Mutating a minibinder against the acylphosphatase-like protein MJ1331

The target was the acylphosphatase-like protein MJ1331 from Methanocaldococcaceae.

Target sequence: MVASMATTYELRIYGNVECAEFIDKVESLGKLLDVNGVVYVYKDSVRILANFPNEKKRQLFKEIIKDLEDDGGLIKVERIEERDLNTYIEFPNGLNKISTNELKEINKKLDKTISYLENIFNALEKQIKVSEEIRDILKDTFEV

Starting binder sequence: MIIRNFPGGLIVDLDIDDEDELYEYLYVLNGFFPDAFKKGKKLIIKSDNAKFALIAQLAYEKVVEAYKKRRNQ

Computed backbone of the complex, before any changes:
Amino acid sequence: MVASMATTYELRIYGNVECAEFIDKVESLGKLLDVNGVVYVYKDSVRILANFPNEKKRQLFKEIIKDLEDDGGLIKVERIEERDLNTYIEFPNGLNKISTNELKEINKKLDKTISYLENIFNALEKQIKVSEEIRDILKDTFEV
Amino acid sequence: MIIRNFPGGLIVDLDIDDEDELYEYLYVLNGFFPDAFKKGKKLIIKSDNAKFALIAQLAYEKVVEAYKKRRNQ
């Protein structure tokens, strides 16, 4: 009986790692180790959301990435952080790069939509407060 | 939450207990996937690439972050 649950992992890779060469190497390694997910630049890091075939391949993936440096010194991995993602995601086959331009447009639209929701909630909160004030005035007028 | 891949699309198992958080998430996703539809506790998206799975996850992350900020004010 399998007691463990399937897990999607988040890896955050810090260092001099935001170049296309590094991300291409990570994509290639994912293909070699049967890693399925996405890789993209995220703030000051490279973020990977991925499913691994097993724990041994997950550890090997991280170890090889830690040693990914070119002879020219353009690539330097300083730190890799790992955590379980709260969402399990069945990614299609392959570790896929999401371009910085695509990610920028996605985040712009997300932030705009969230801003609209915040404006709606602020307006509703103000309306509820006004309704409570009216109720309190009526109570003070009629109850004594 | 679980995002499943099937031929021709994604299924998001909507395991979100707070109804305000749930409907905020659905509102954001409708902006990216206007032809997605809900069937019970599942949202069905008629595209199945890794970018669309990432969008569903990023939308969830943004909604959770915004919801936490409102509650902590």

All structures and binding effects here were predicted from computer models of the interface, not measured.

The first design carried L58->I, in the binder's second helix, where leucine grazed target Y40, R47, L103, I106, N107 and L110. The mutation was predicted to make the binder less potent than the parent sequence, meaning the best design so far. Isoleucine packed against target L110, but binder E61 lost its salt bridge to target R47. Branching near the backbone may have suited this helical site poorly.

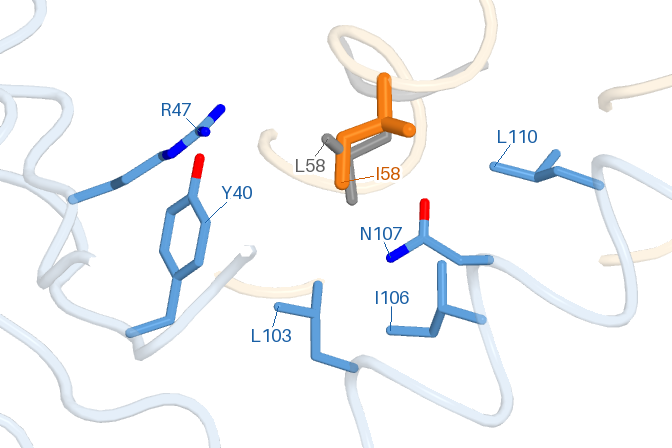
L58->I near target Y40, R47 and L110, with the old side chain gray, the new one orange and target residues blue. Dashes in these pictures mark polar contacts in a single prediction; the text follows the consensus of the predictions, so the two can differ.

L58->F replaced the same lightly touching leucine. Against the parent sequence, it was predicted to give a poorer binder. The ring met target Y40, L103, N107 and L110, but binder L54 lost target V38, and binder E61 switched from target R47 to R83. The added bulk probably displaced its neighbors, so L58 stayed.

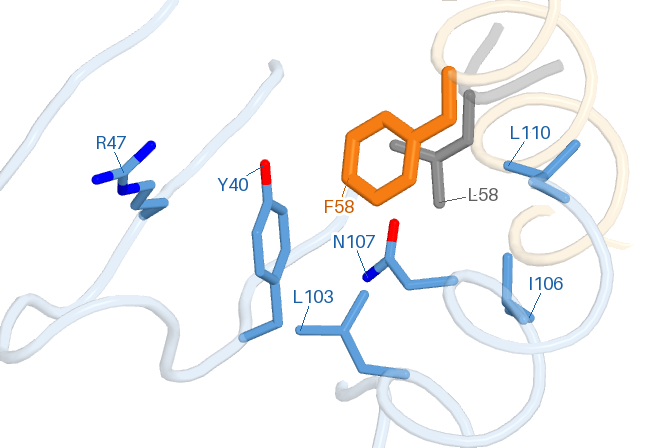
L58->F near target Y40, L103, N107 and L110.

N5->D changed a first-strand residue that packed against target E90 and hydrogen-bonded to its backbone. With this mutation, predicted binding appeared greatly diminished. Aspartate still touched E90, but the hydrogen bond was gone and two negative charges now sat close together, a likely source of repulsion.

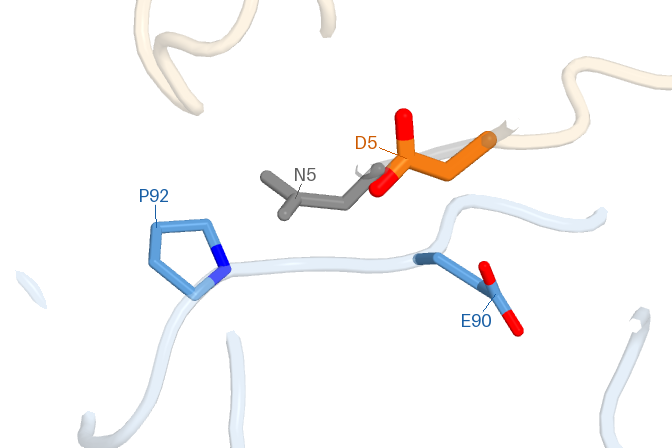
N5->D near target E90 and P92.

I3->W lay on the same strand, where isoleucine packed against target T87 and I89 and made backbone hydrogen bonds with Y88 and E90. Modelled binding dropped sharply. Tryptophan touched Y88 and I89 but kept only the backbone bond to Y88, and binder M1, I2 and L54 also lost contacts. The large ring probably disturbed the pairing of the strands.

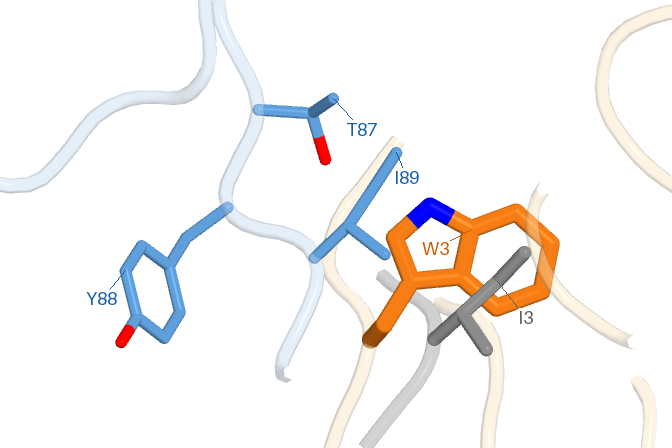
I3->W near target T87, Y88 and I89.

Next came A59->P, at a second-helix alanine that only brushed target L110. It was predicted to worsen binding greatly, and the binder could not be placed reliably on the target. Proline lacks the backbone amide hydrogen that a helix needs, so it may have distorted this one.

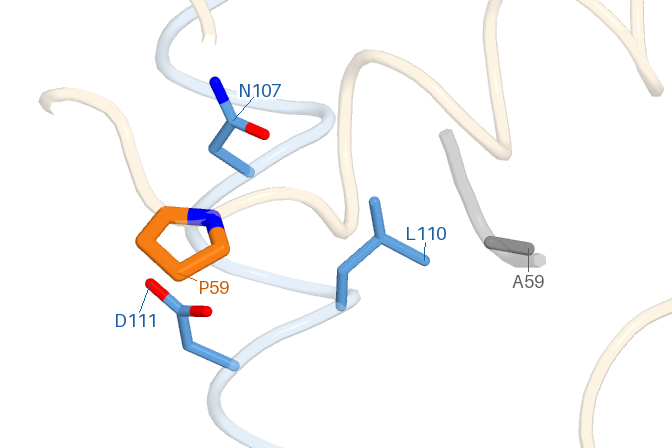
A59->P laid onto the earlier pose, near target N107, L110 and D111.

K62->R changed a second-helix lysine that lay against target L110 and I114 and formed a salt bridge with D111. It left a stronger predicted binder and became the parent sequence. Arginine kept those contacts and added a hydrogen bond to target N107, which may have helped in this sequence.

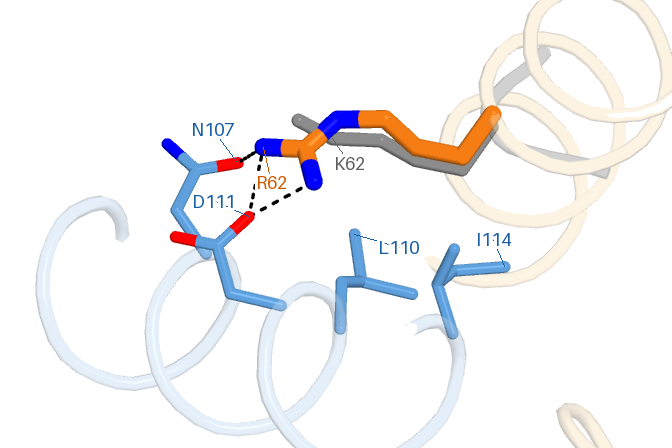
K62->R near target N107, L110, D111 and I114.

A66->K, one helical turn along, replaced an alanine that scarcely reached target I114 and E118. The mutation was predicted to make the binder more potent, and it was carried forward. Lysine packed against E118, probably benefiting from both its longer reach and a charge opposite to the glutamate's.

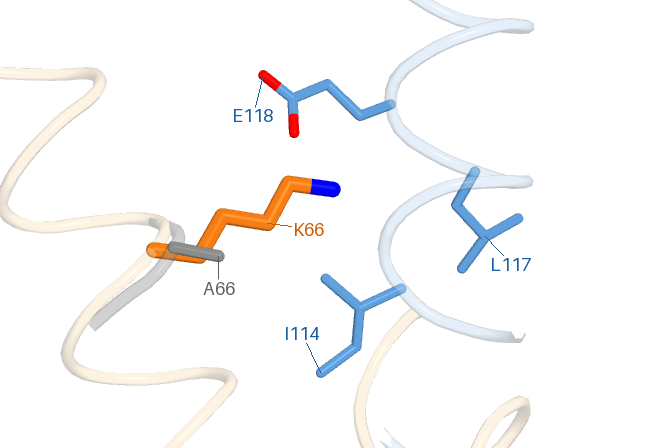
A66->K near target I114, L117 and E118.

R62->M replaced the arginine that contacted target N107, L110, D111 and I114. Compared with the parent sequence, it was expected to give a poorer binder. Methionine retained the packing on L110 and I114 but lost the hydrogen bond and salt bridge, suggesting that hydrophobic contact alone was not enough here.

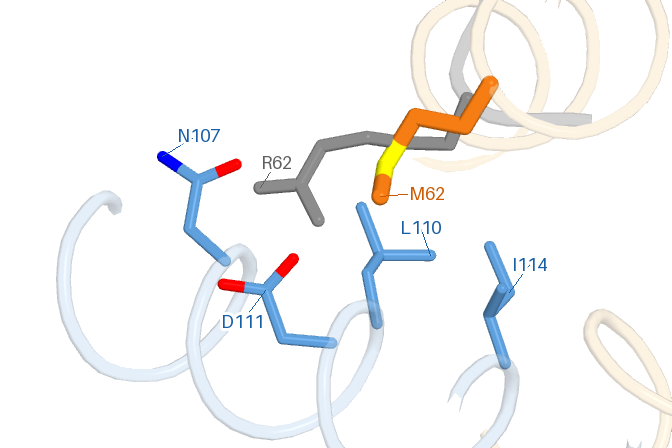
R62->M near target N107, L110, D111 and I114.

A53->S altered a second-helix alanine resting against target F91. In its presence, computed binding appeared diminished. Serine still touched F91, and binder N5 gained a contact with target P92, so the contacts did not explain the decline. A polar hydroxyl may have been unwelcome beside the aromatic ring.

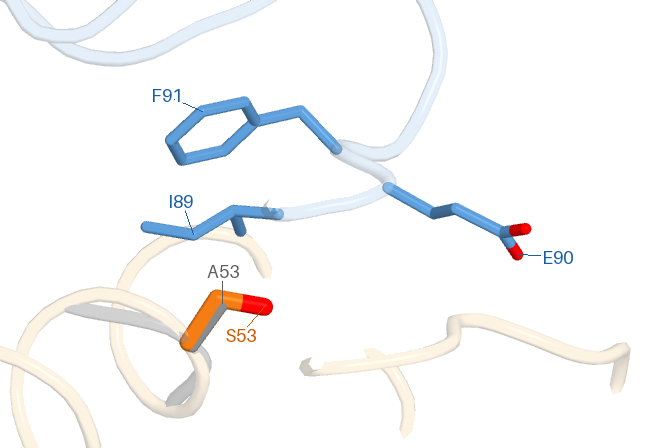
A53->S near target I89, E90 and F91.

N49->D fell in a binder loop, where asparagine just grazed target P92. Predicted binding stayed about level, and the parent sequence was kept. Aspartate touched P92 just as lightly, although binder K51 lost contact with target I98. The position was probably too peripheral for its charge to matter much.

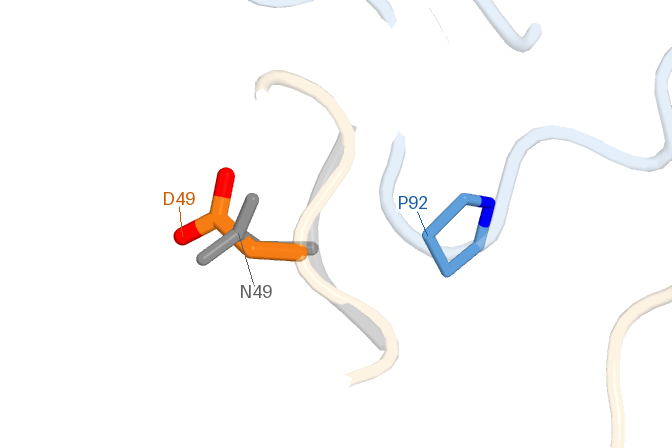
N49->D near target P92.

Q57->F replaced a second-helix glutamine that packed against target L85 and I89 and hydrogen-bonded to T87. It worsened binding in the prediction. The ring touched target L49, L85, T87 and I89 but could not make that hydrogen bond, and binder M1, I3 and R4 lost packing contacts. The wider hydrophobic contact apparently did not repay those losses.

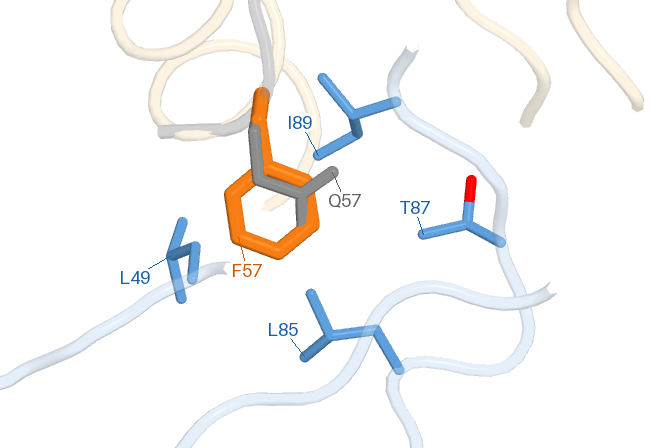
Q57->F near target L49, L85, T87 and I89.

A53->V returned to the alanine against target F91. It left a weaker predicted binder. Valine kept that contact, but binder M1 and I3 lost their packing on target T87, and M1 traded its backbone bond with Y88 for a bond to T87. Together with the serine result, this suggested a site with little room beyond a methyl group.

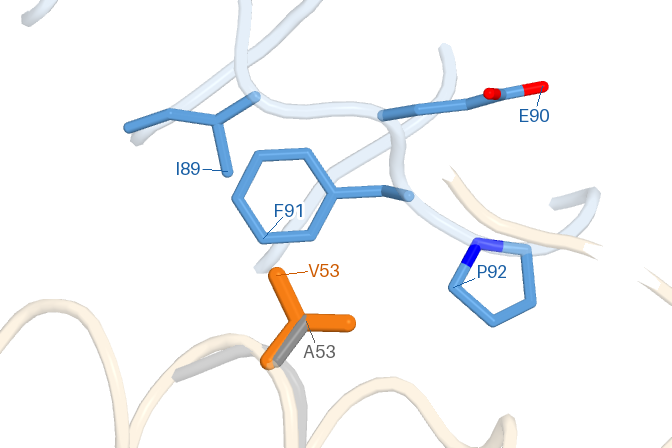
A53->V near target I89, F91 and P92.

R62->K restored the original residue, now alongside binder K66, in place of the arginine contacting target N107, L110, D111 and I114. The binder was predicted to be about equally potent, so arginine stayed. Lysine kept the packing and salt bridge, touching N107 without a hydrogen bond. Positive charge therefore seemed to matter more than that bond, and the contacts did not explain why arginine's earlier advantage had faded.

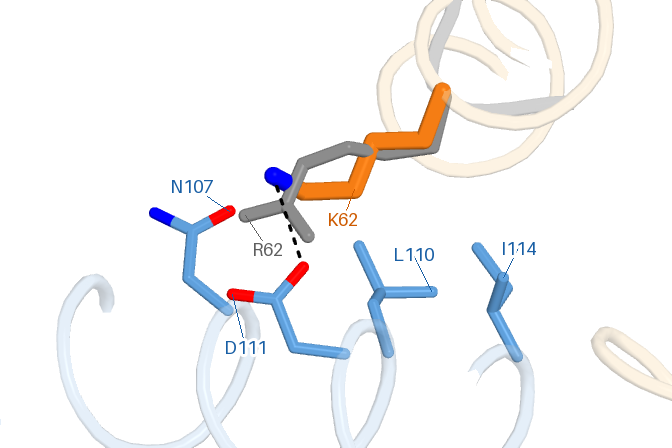
R62->K near target N107, L110, D111 and I114.

Y27->F removed the hydroxyl from a first-helix tyrosine lying against target T113 and L117. Against the parent sequence, predicted binding was essentially unchanged, and the mutation was not kept. Phenylalanine held both contacts and added target Y116, suggesting that the ring did the useful work.

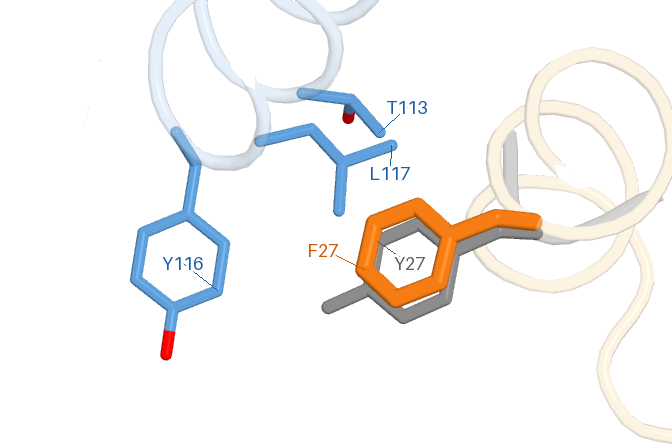
Y27->F near target T113, Y116 and L117.

I2->V shortened a first-strand residue that packed against target Y88. With valine present, modelled binding appeared largely unaffected, and the parent sequence stood. Valine also reached Y88, and both residues suit strands, so the missing carbon probably contributed little.

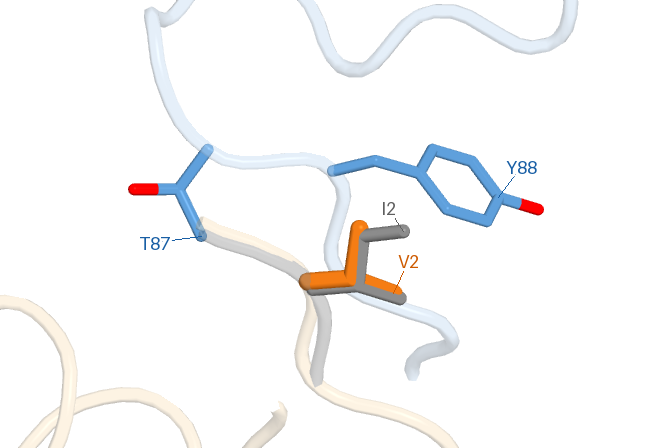
I2->V near target T87 and Y88.

P34->L replaced a first-helix proline that had no consistent contact with the target. Predicted binding rose, and this design became the parent sequence. Leucine packed against target F121, and the pose shifted. Binder D20 gained a salt bridge to target K109, and binder Y23 met K109 and L110. Binder M1 and I3 left target T87, and the third strand now paired with target Y88 through binder L43. The gain could have come from the new hydrophobic contact, the removal of a helical proline or the wider rearrangement.

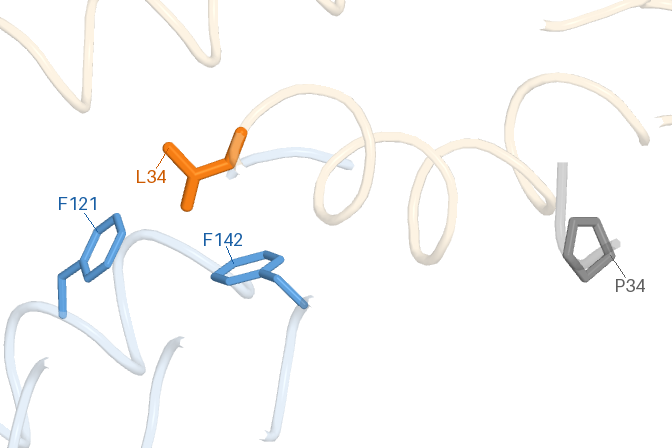
P34->L near target F121 and F142, with the old binder laid onto the new pose.

L34->Y changed the leucine now resting on target F121. It was predicted to leave binding about the same, so leucine remained. Tyrosine also packed against F121, while binder Q57 lost its packing on target T87. Either an aliphatic or an aromatic side chain seemed able to cover this spot.

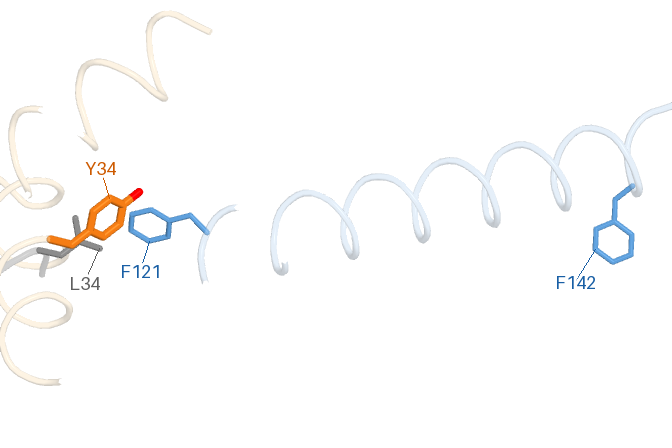
L34->Y near target F121 and F142.

L43->Y altered the third-strand leucine that packed against target T87 and paired with the backbone of Y88. It left a far weaker predicted binder. Tyrosine made no lasting target contact, and the pose shifted again: binder M1 returned to target T87 and Y88, while binder D20 and Y23 lost their contacts with target K109 and, for Y23, L110. The ring was probably too bulky for the third-strand pairing.

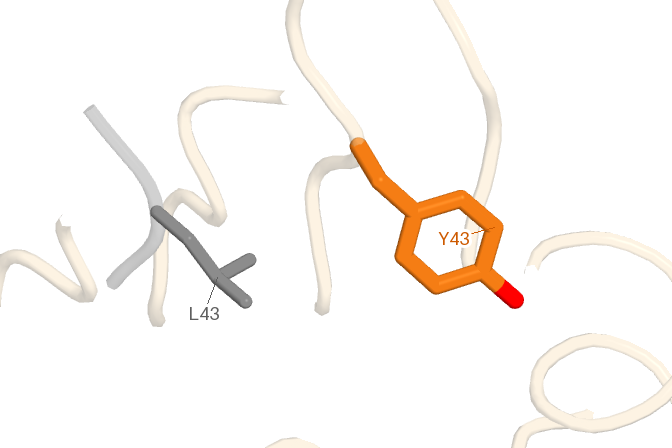
L43->Y with the old binder laid onto the new pose and no target residue close enough to be drawn.

The best design overall carried P34->L + K62->R + A66->K. It was predicted to bind far better than the starting binder, and its interface was modelled with confidence.

Final binder sequence: MIIRNFPGGLIVDLDIDDEDELYEYLYVLNGFFLDAFKKGKKLIIKSDNAKFALIAQLAYERVVEKYKKRRNQ

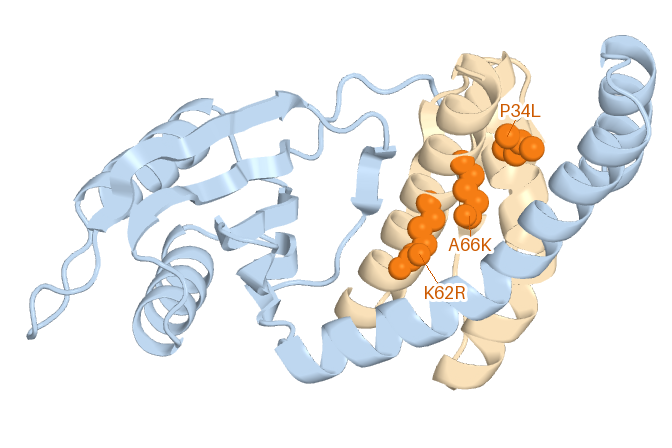
The final complex, with the target pale blue, the binder pale orange and side chains that differ from the start as orange spheres.

The predictions favored a binder that paired a strand with target T87 to E90, a role filled in the final pose by binder L43 to S47. Moderate aliphatic side chains suited this edge, whereas large rings at binder positions 3 and 43, or an aspartate beside target E90, did not. In the second helix, they favored a small alanine at 53 against target F91, a hydrogen-bonding glutamine at 57 beside target T87, leucine at 58 and no proline at 59. Binder L54 against target V38, Y40 and I98, and the salt bridges from binder K51 and E61 to target E102 and R47, featured in both the starting and final models but were never mutated.

Along the target's helix, the predictions favored long, positively charged side chains at binder 62 and 66, facing target D111 and E118, and disfavored giving up the charge at 62. Either tyrosine or phenylalanine served at binder 27 near target T113, and leucine or tyrosine was preferred to proline at binder 34, against target F121.